The starting design was a 91-residue helical minibinder that lay with its third and fourth helices against a Knr4/Smi1-like domain-containing protein from Bacillales. All structures and binding effects described here were computed predictions, not experimental findings.

Target sequence: MTEWRFAEEPIGETTVKKIEKALDIKFPSDYVTTILNNNGARPKKKIFDFKNTKGAVFNRLHGLTEDSSSFILEVLEDYQDGRMLPGIVPFACDPFGKEICFDYRLNKENPSVVFWDHEIAYEDPDKALSHICDSFTELVNKLYKE

Starting design: ERDIRRLFDRLEEALERGLSPRGLERLLRYIRRRYNGSDRRYRMLLRFIRELVRLFQRAADPSASDESRERARRIARRRFRNAKDEVLDED

Backbone model:
Amino acid sequence: MTEWRFAEEPIGETTVKKIEKALDIKFPSDYVTTILNNNGARPKKKIFDFKNTKGAVFNRLHGLTEDSSSFILEVLEDYQDGRMLPGIVPFACDPFGKEICFDYRLNKENPSVVFWDHEIAYEDPDKALSHICDSFTELVNKLYKE
Amino acid sequence: ERDIRRLFDRLEEALERGLSPRGLERLLRYIRRRYNGSDRRYRMLLRFIRELVRLFQRAADPSASDESRERARRIARRRFRNAKDEVLDED
Repeated sequence: MTEWRFAEEPIGETTVKKIEKALDIKFPSDYVTTILNNNGARPKKKIFDFKNTKGAVFNRLHGLTEDSSSFILEVLEDYQDGRMLPGIVPFACDPFGKEICFDYRLNKENPSVVFWDHEIAYEDPDKALSHICDSFTELVNKLYKE
Repeated sequence: ERDIRRLFDRLEEALERGLSPRGLERLLRYIRRRYNGSDRRYRMLLRFIRELVRLFQRAADPSASDESRERARRIARRRFRNAKDEVLDED
């Protein structure tokens, strides 16, 4: 099981609901269970693989509060130029500008987890997304040490 | 280790001054000369600086708005913090 390090102050469900309302989404319950006590945290096991990509890095969860070091609404605001497609919500990032996102486009109640590549998005937003797995828990279970 | 911390400090100063893409490219060449091939910290730093060069080249486009330039600065600072935490975090 992944340990979470450097968590910011615990948050309440009212904070989660505020963000859900602002984004017009419902976060998966497994993610919510984690983020309540691990706002902005970084996993101890941080490496994952998907498709033809090996050694991707889970840097940190975006935080759900304005005082977070990586506030999720501010992160989304930075992508308002159309590079990130509607229905894609970054909940975590790598160290170099890539995002780990929930993909609500096909299932609003059970989003999949996708990788968003900002360099590809600059050229073609439709090609910037790669499937990682089907749930937050599945991603966390794939994490391993360097 | 001490060299990598100094490079992050230099990069932070450059970001505060608004260092041009050319300045970042010079820093990139400097780091490449010191890269030993096996040290993942140098590899990650080189990758990070290349990403910054691209970001600021796009922001330097004459057609770029002030909003686009400010967004690029905000993104660069966030990425700098994330990369520094990743490279220098030794848990």

Helix 3 covered target F96 and reached H118, E119 and Y122. Helix 4 presented arginines to target D78, crossed P95, and led into an acidic tail beside the target's basic R5, R42, K46 and R60. This design served as the first lead.

## Design 1: E51N, R58Y, R79Y, E86I

Binder E51 and R79 had touched target H118, R58 had rested on target Y122, and E86 had bonded to target K46 and N59. For this variant, predicted binding deteriorated. The new tyrosines kept contact, but I86 lost the salt bridge and hydrogen bond, one plausible cost among four mutations.

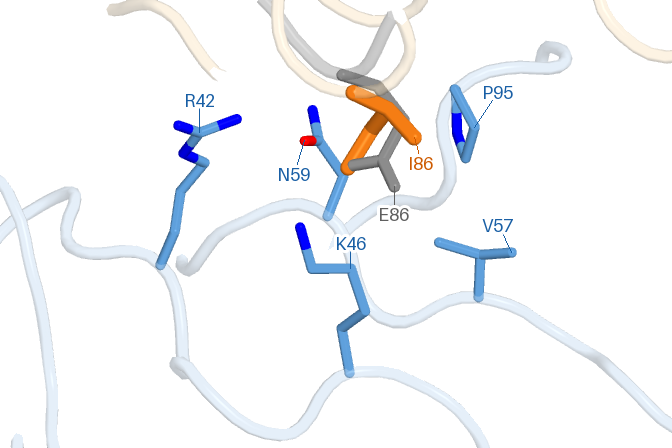
E86I, with the old side chain gray, the new one orange, and target R42, K46, V57, N59 and P95 blue. In every panel, a dashed line is a polar contact in that particular model; some don't hold up in repeat predictions, and the text doesn't count them.

## Design 2: E86R

This mutation reversed the charge of the glutamate paired with target K46. E86R on the target: a large predicted impairment. No reliable binding arrangement emerged, probably because target K46 and R42 repelled the arginine.

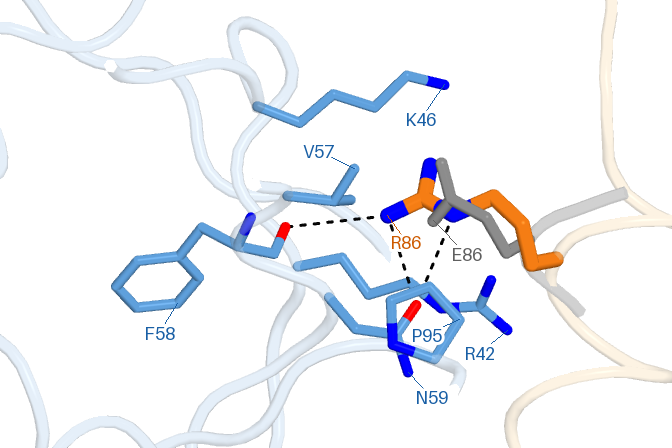
E86R beside target R42, K46 and N59.

## Design 3: R54H, R58W, A83F

Consider mutations at binder R54, salt-bridged to target E119, R58, against target Y122, and A83, grazing target P95 and F96. Relative to the current lead, predicted affinity was lowered. W58 and F83 added packing, but H54 offered only a hydrogen bond, and binder F48 left target F96. The added bulk may not have repaid those losses.

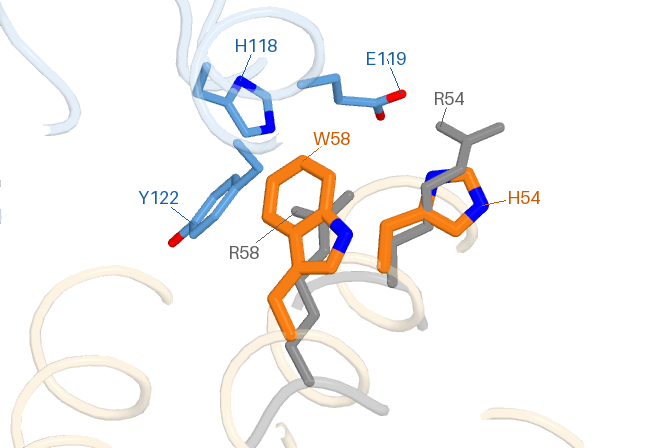
R58W and R54H beside target H118, E119 and Y122.

## Design 4: R74I

The binder was altered by R74I, at an arginine salt-bridged to target D78. Its modelled grip was thereby loosened. Isoleucine hardly reached the aspartate, suggesting that this site needed a polar partner.

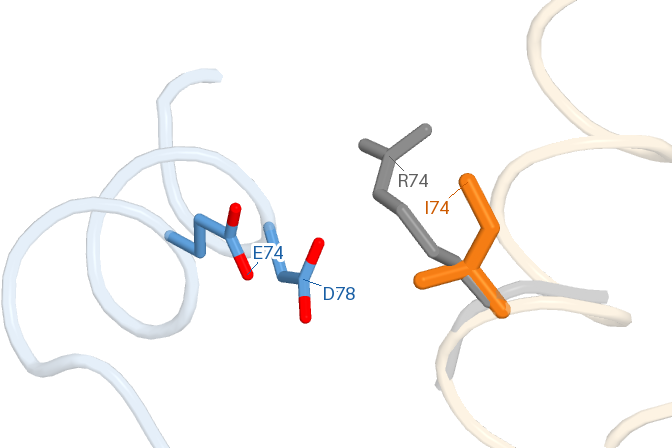
R74I beside target E74 and D78.

## Design 5: R74Y

The same partner of target D78 became tyrosine. For the R74Y variant, predicted binding deteriorated sharply. The binder could not be placed with confidence; perhaps the rigid ring could not present its hydroxyl to the aspartate.

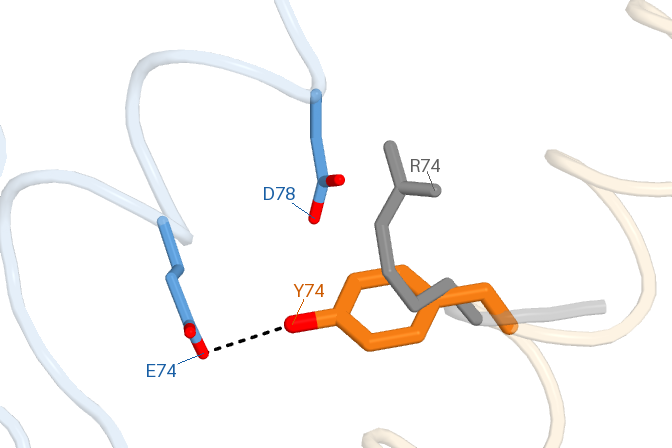
R74Y beside target E74 and D78.

## Design 6: R79W

Binder R79, in helix 4, had lain against target G97 and H118. R79W on the target: a large predicted improvement. Tryptophan kept both contacts and hydrogen-bonded to target Y79. Glycine leaves its backbone accessible, so the flat indole probably fitted there while supplying a hydrogen-bond donor. This became the current lead.

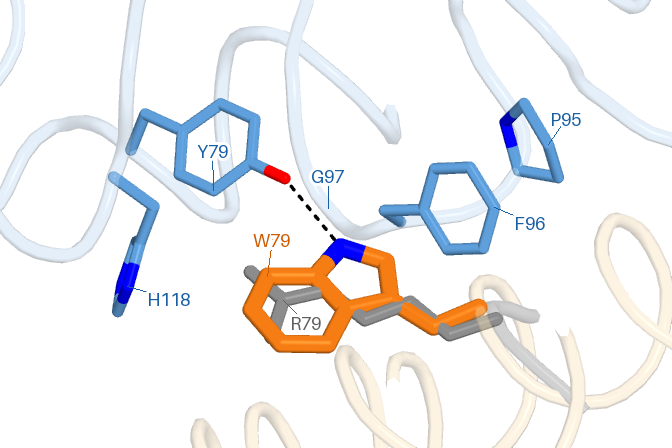
R79W beside target Y79, G97 and H118.

## Design 7: R40K, R58Y, W79M, D91E

Consider replacing that tryptophan along with binder R40, R58 and D91, which had touched target E146, Y122 and F6, respectively. Predicted affinity fell far below that of the current lead. M79 packed against target F96 and G97 without bonding to Y79, and salt bridges to target E146 and E119 vanished. Any of these losses could have contributed.

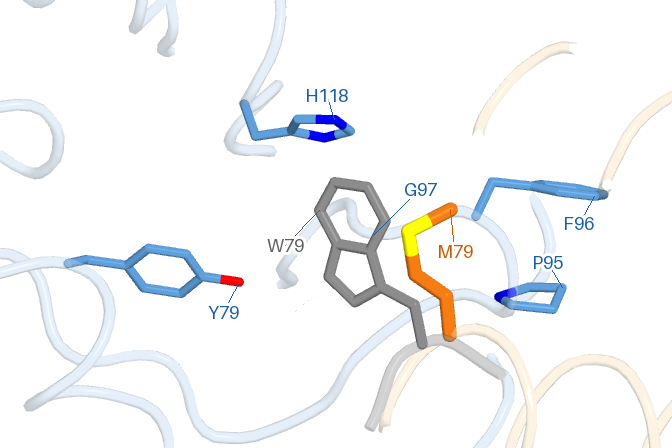
W79M beside target Y79, F96 and G97.

## Design 8: R47N, L55W, E86Q, E90N

The binder was altered at R47, on target F96, L55, near target H118, E86, paired with target R42 and K46, and E90, backbone-bonded to target R42. Its predicted grip was greatly loosened. W55 gained packing, but N47 lost contact and Q86 traded salt bridges for hydrogen bonding. Removing two acids near a basic patch may have hurt.

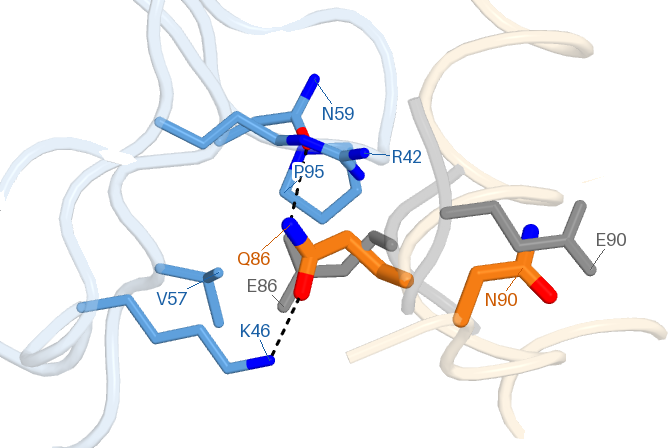
E86Q and E90N beside target R42, K46 and N59.

## Design 9: R78K, N82G, D85N

Binder R78 had contacted target V75, D78 and Y79, while N82 and D85 had bonded to target R60. For this variant, computed binding deteriorated. K78 paired with target E74 and D78, but G82 lost its bond to target R60, and N85 only hydrogen-bonded there. Glycine may also have destabilized the helix.

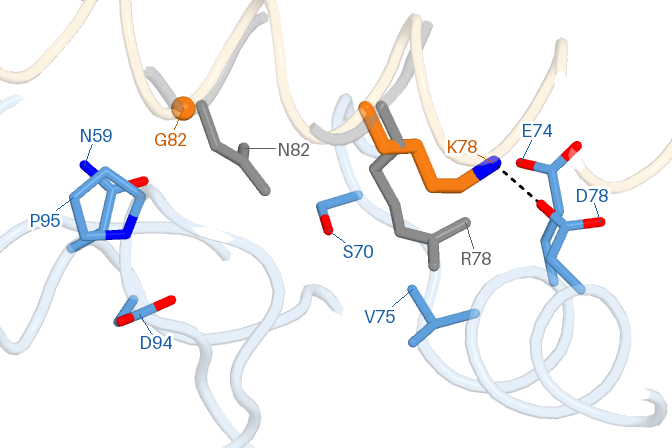
R78K and N82G beside target N59, E74, V75 and D78.

## Design 10: M44F, A83V, D85Y, D91N

Binder M44 had touched target F96, A83 had grazed target P95, D85 had paired with target R60, and D91 had met target F6. These mutations on the target: a predicted improvement. F44 additionally reached target V57, Y85 packed against target F6 and R42 and hydrogen-bonded to R5, and N91 bonded to target R42. Broader packing probably helped, though no mutation was isolated. All four entered the current lead.

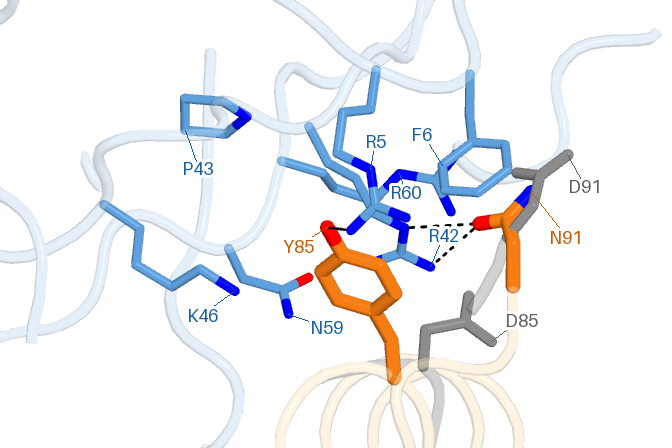
D85Y and D91N beside target R5, F6, R42 and R60.

## Design 11: R47F, S68F, R78M, E86P

Consider mutating binder R47, S68, R78 and E86, the respective partners of target F96, D81, D78 and K46. Relative to the current lead, predicted affinity was greatly lowered. No dependable pose appeared. Two salt-bridging residues were gone, and proline may have distorted the end of helix 4.

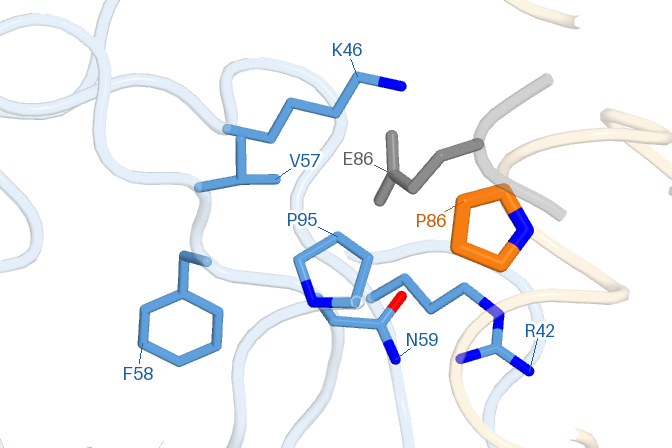
E86P beside target K46, N59 and P95.

## Design 12: R58K, I75V, Y85R, N91L

The binder was altered at R58, on target Y122, I75, on target D78 and Y79, and Y85 and N91, both on target F6 and R42. Its modelled grip was much loosened. R85 sat near the target's positive R42 and R60, V75 no longer reached target Y79, and L91 lost a hydrogen bond. Repulsion plausibly compounded the lost contacts.

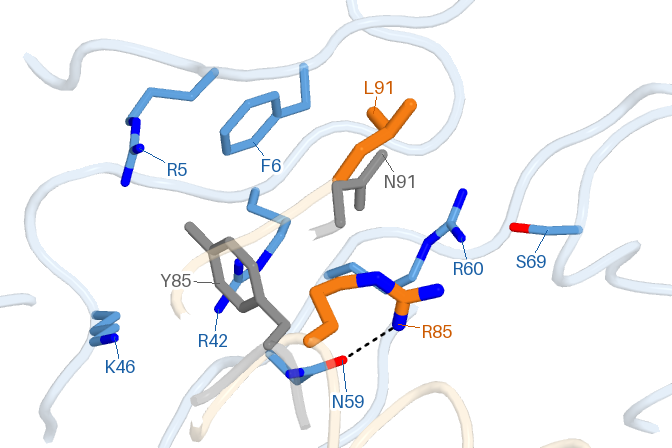
Y85R and N91L beside target F6, R42 and R60.

## Design 13: S38R, R47Q, S68Q

Binder S38 had lacked a stable partner, R47 had touched target F96 near K98, and S68 had hydrogen-bonded to target D81. For this variant, predicted binding persisted about unchanged. Q47 and Q68 still touched target F96 and D81, which may explain the tolerance. The mutations were not kept.

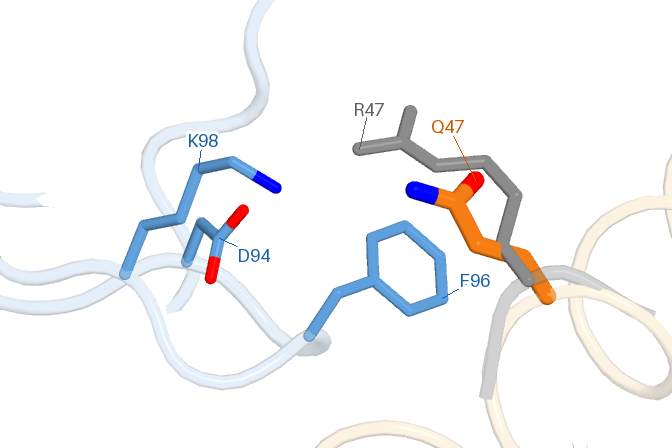
R47Q beside target D94, F96 and K98.

## Design 14: R40K, R58Q, D89E

Binder R40 and D89 had formed salt bridges with target E146 and R5, and R58 had rested on target Y122. This trio on the target: a predicted impairment. Q58 gained a hydrogen bond to target R83, but both bridges disappeared, suggesting that side-chain geometry mattered as well as charge.

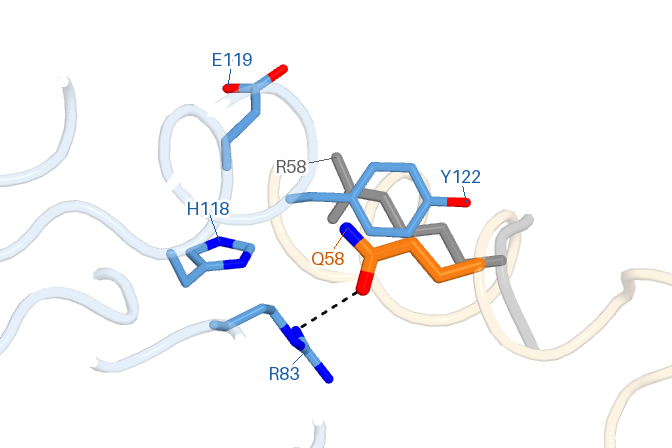
R58Q beside target R83 and Y122.

## Design 15: R78N, E86I, N91A

Consider mutating binder R78, E86 and N91, which had bonded to target D78, K46 and R42, respectively. Predicted affinity dropped far below that of the current lead. N78 lost steady contact, I86 and A91 kept only packing, and the binder shifted. The polar bonds had probably helped hold it in register.

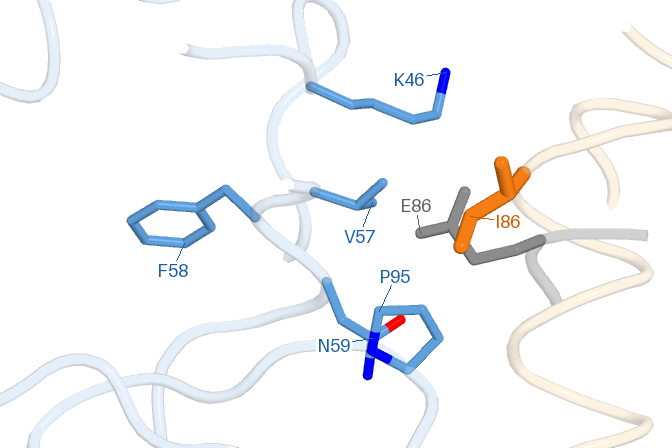
E86I beside target K46, V57 and P95.

## Design 16: E12L, F48L, S63G, S68E

The binder was altered at E12 and S63, neither in steady contact, F48, skimming target F96, and S68, bonded to target D81. Its predicted grip stayed about as it was. E68 lost that bond, suggesting that it contributed little. The current lead stood.

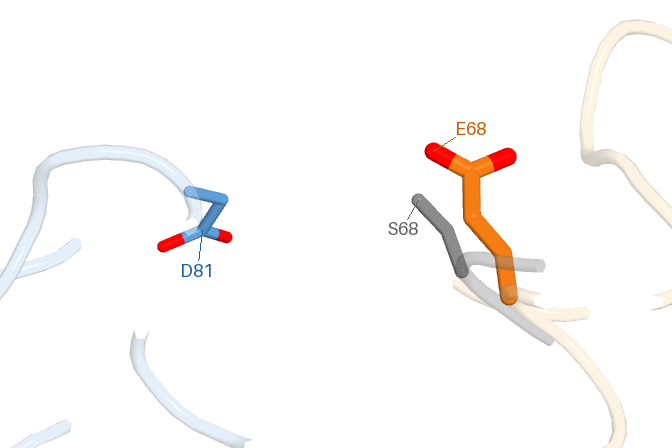
S68E beside target D81.

## Design 17: L55F

Binder L55, in helix 3, had only brushed target H118. For the L55F variant, predicted binding deteriorated greatly. Phenylalanine made no more contact, and distant interactions with target V57, Q80 and D81 lapsed. The contacts did not explain so large a decline.

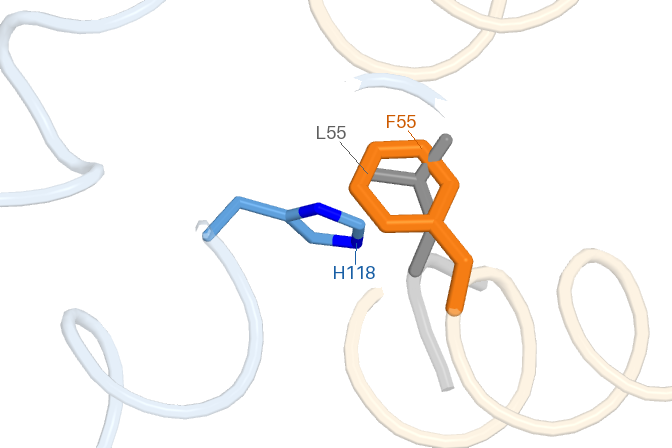
L55F beside target H118.

## Design 18: R74N

Binder R74 had packed against target D78 and formed a salt bridge with it. R74N on the target: a predicted wash. Asparagine kept the packing and supplied a hydrogen bond, so a well-placed polar group apparently sufficed where isoleucine and tyrosine had not. The current lead retained arginine.

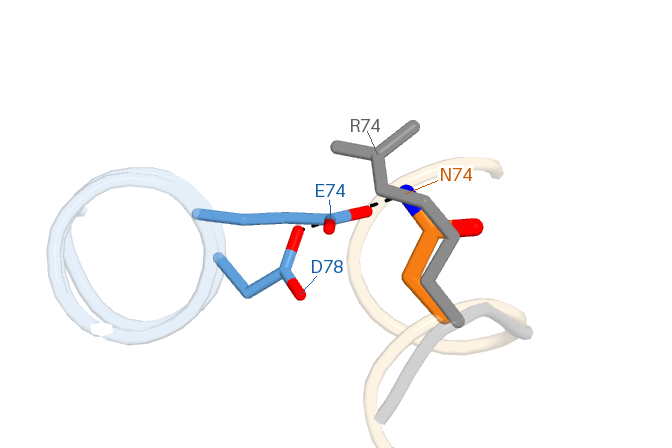
R74N beside target E74 and D78.

## Design 19: Y42I, R47Q, N82A

Consider mutating binder Y42, which had no steady partner, R47, on target F96 near K98, and N82, touching target R42, N59 and P95. Relative to the current lead, predicted affinity was raised. Q47 and A82 kept their packing, A82 retained the backbone bond to target N59, and binder E51 and R58 gained hydrogen bonds to target H118. Reduced repulsion and alanine's preference for helices may have helped, although R47Q had brought no gain in design 13. All three mutations were kept.

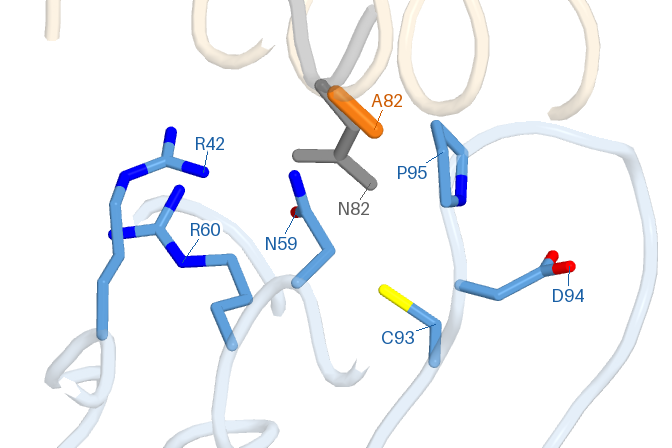
N82A beside target R42, N59 and P95.

## The resulting binder

Design 19 was the best overall, with a confidently modelled interface and far better predicted binding than the start. It carried Y42I, M44F, R47Q, R79W, N82A, A83V, D85Y and D91N.

Final design: ERDIRRLFDRLEEALERGLSPRGLERLLRYIRRRYNGSDRRIRFLLQFIRELVRLFQRAADPSASDESRERARRIARRWFRAVKYEVLDEN

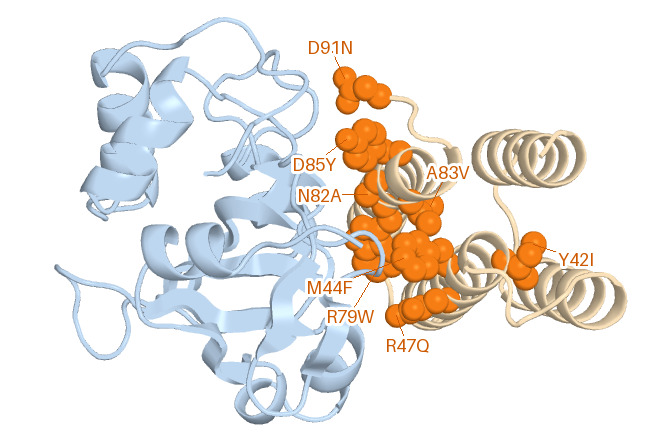
The final complex, with the target pale blue, the binder pale orange and side chains differing from the start as orange spheres.

## What the target wanted

The predictions most clearly favored tryptophan at binder position 79, lying over target G97 and H118 and bonding to Y79. They also favored glutamate at 86, facing target K46 and N59. Around target D78, they favored binder R78, I75 and either arginine or asparagine at 74.

With support only from combined mutations, they favored aromatics at binder positions 44 and 85, small nonpolar residues at 82 and 83, and amides at 47 and 91. Binder R54 and D89 supplied salt bridges to target E119 and R5, while binder R58 covered target Y122.

The predictions argued against arginine at binder position 86, and possibly 85, beside the target's basic patch. They also disfavored isoleucine or tyrosine at 74 and bulky aromatics at 55. Every design that gave up binder E86 was predicted to bind less well.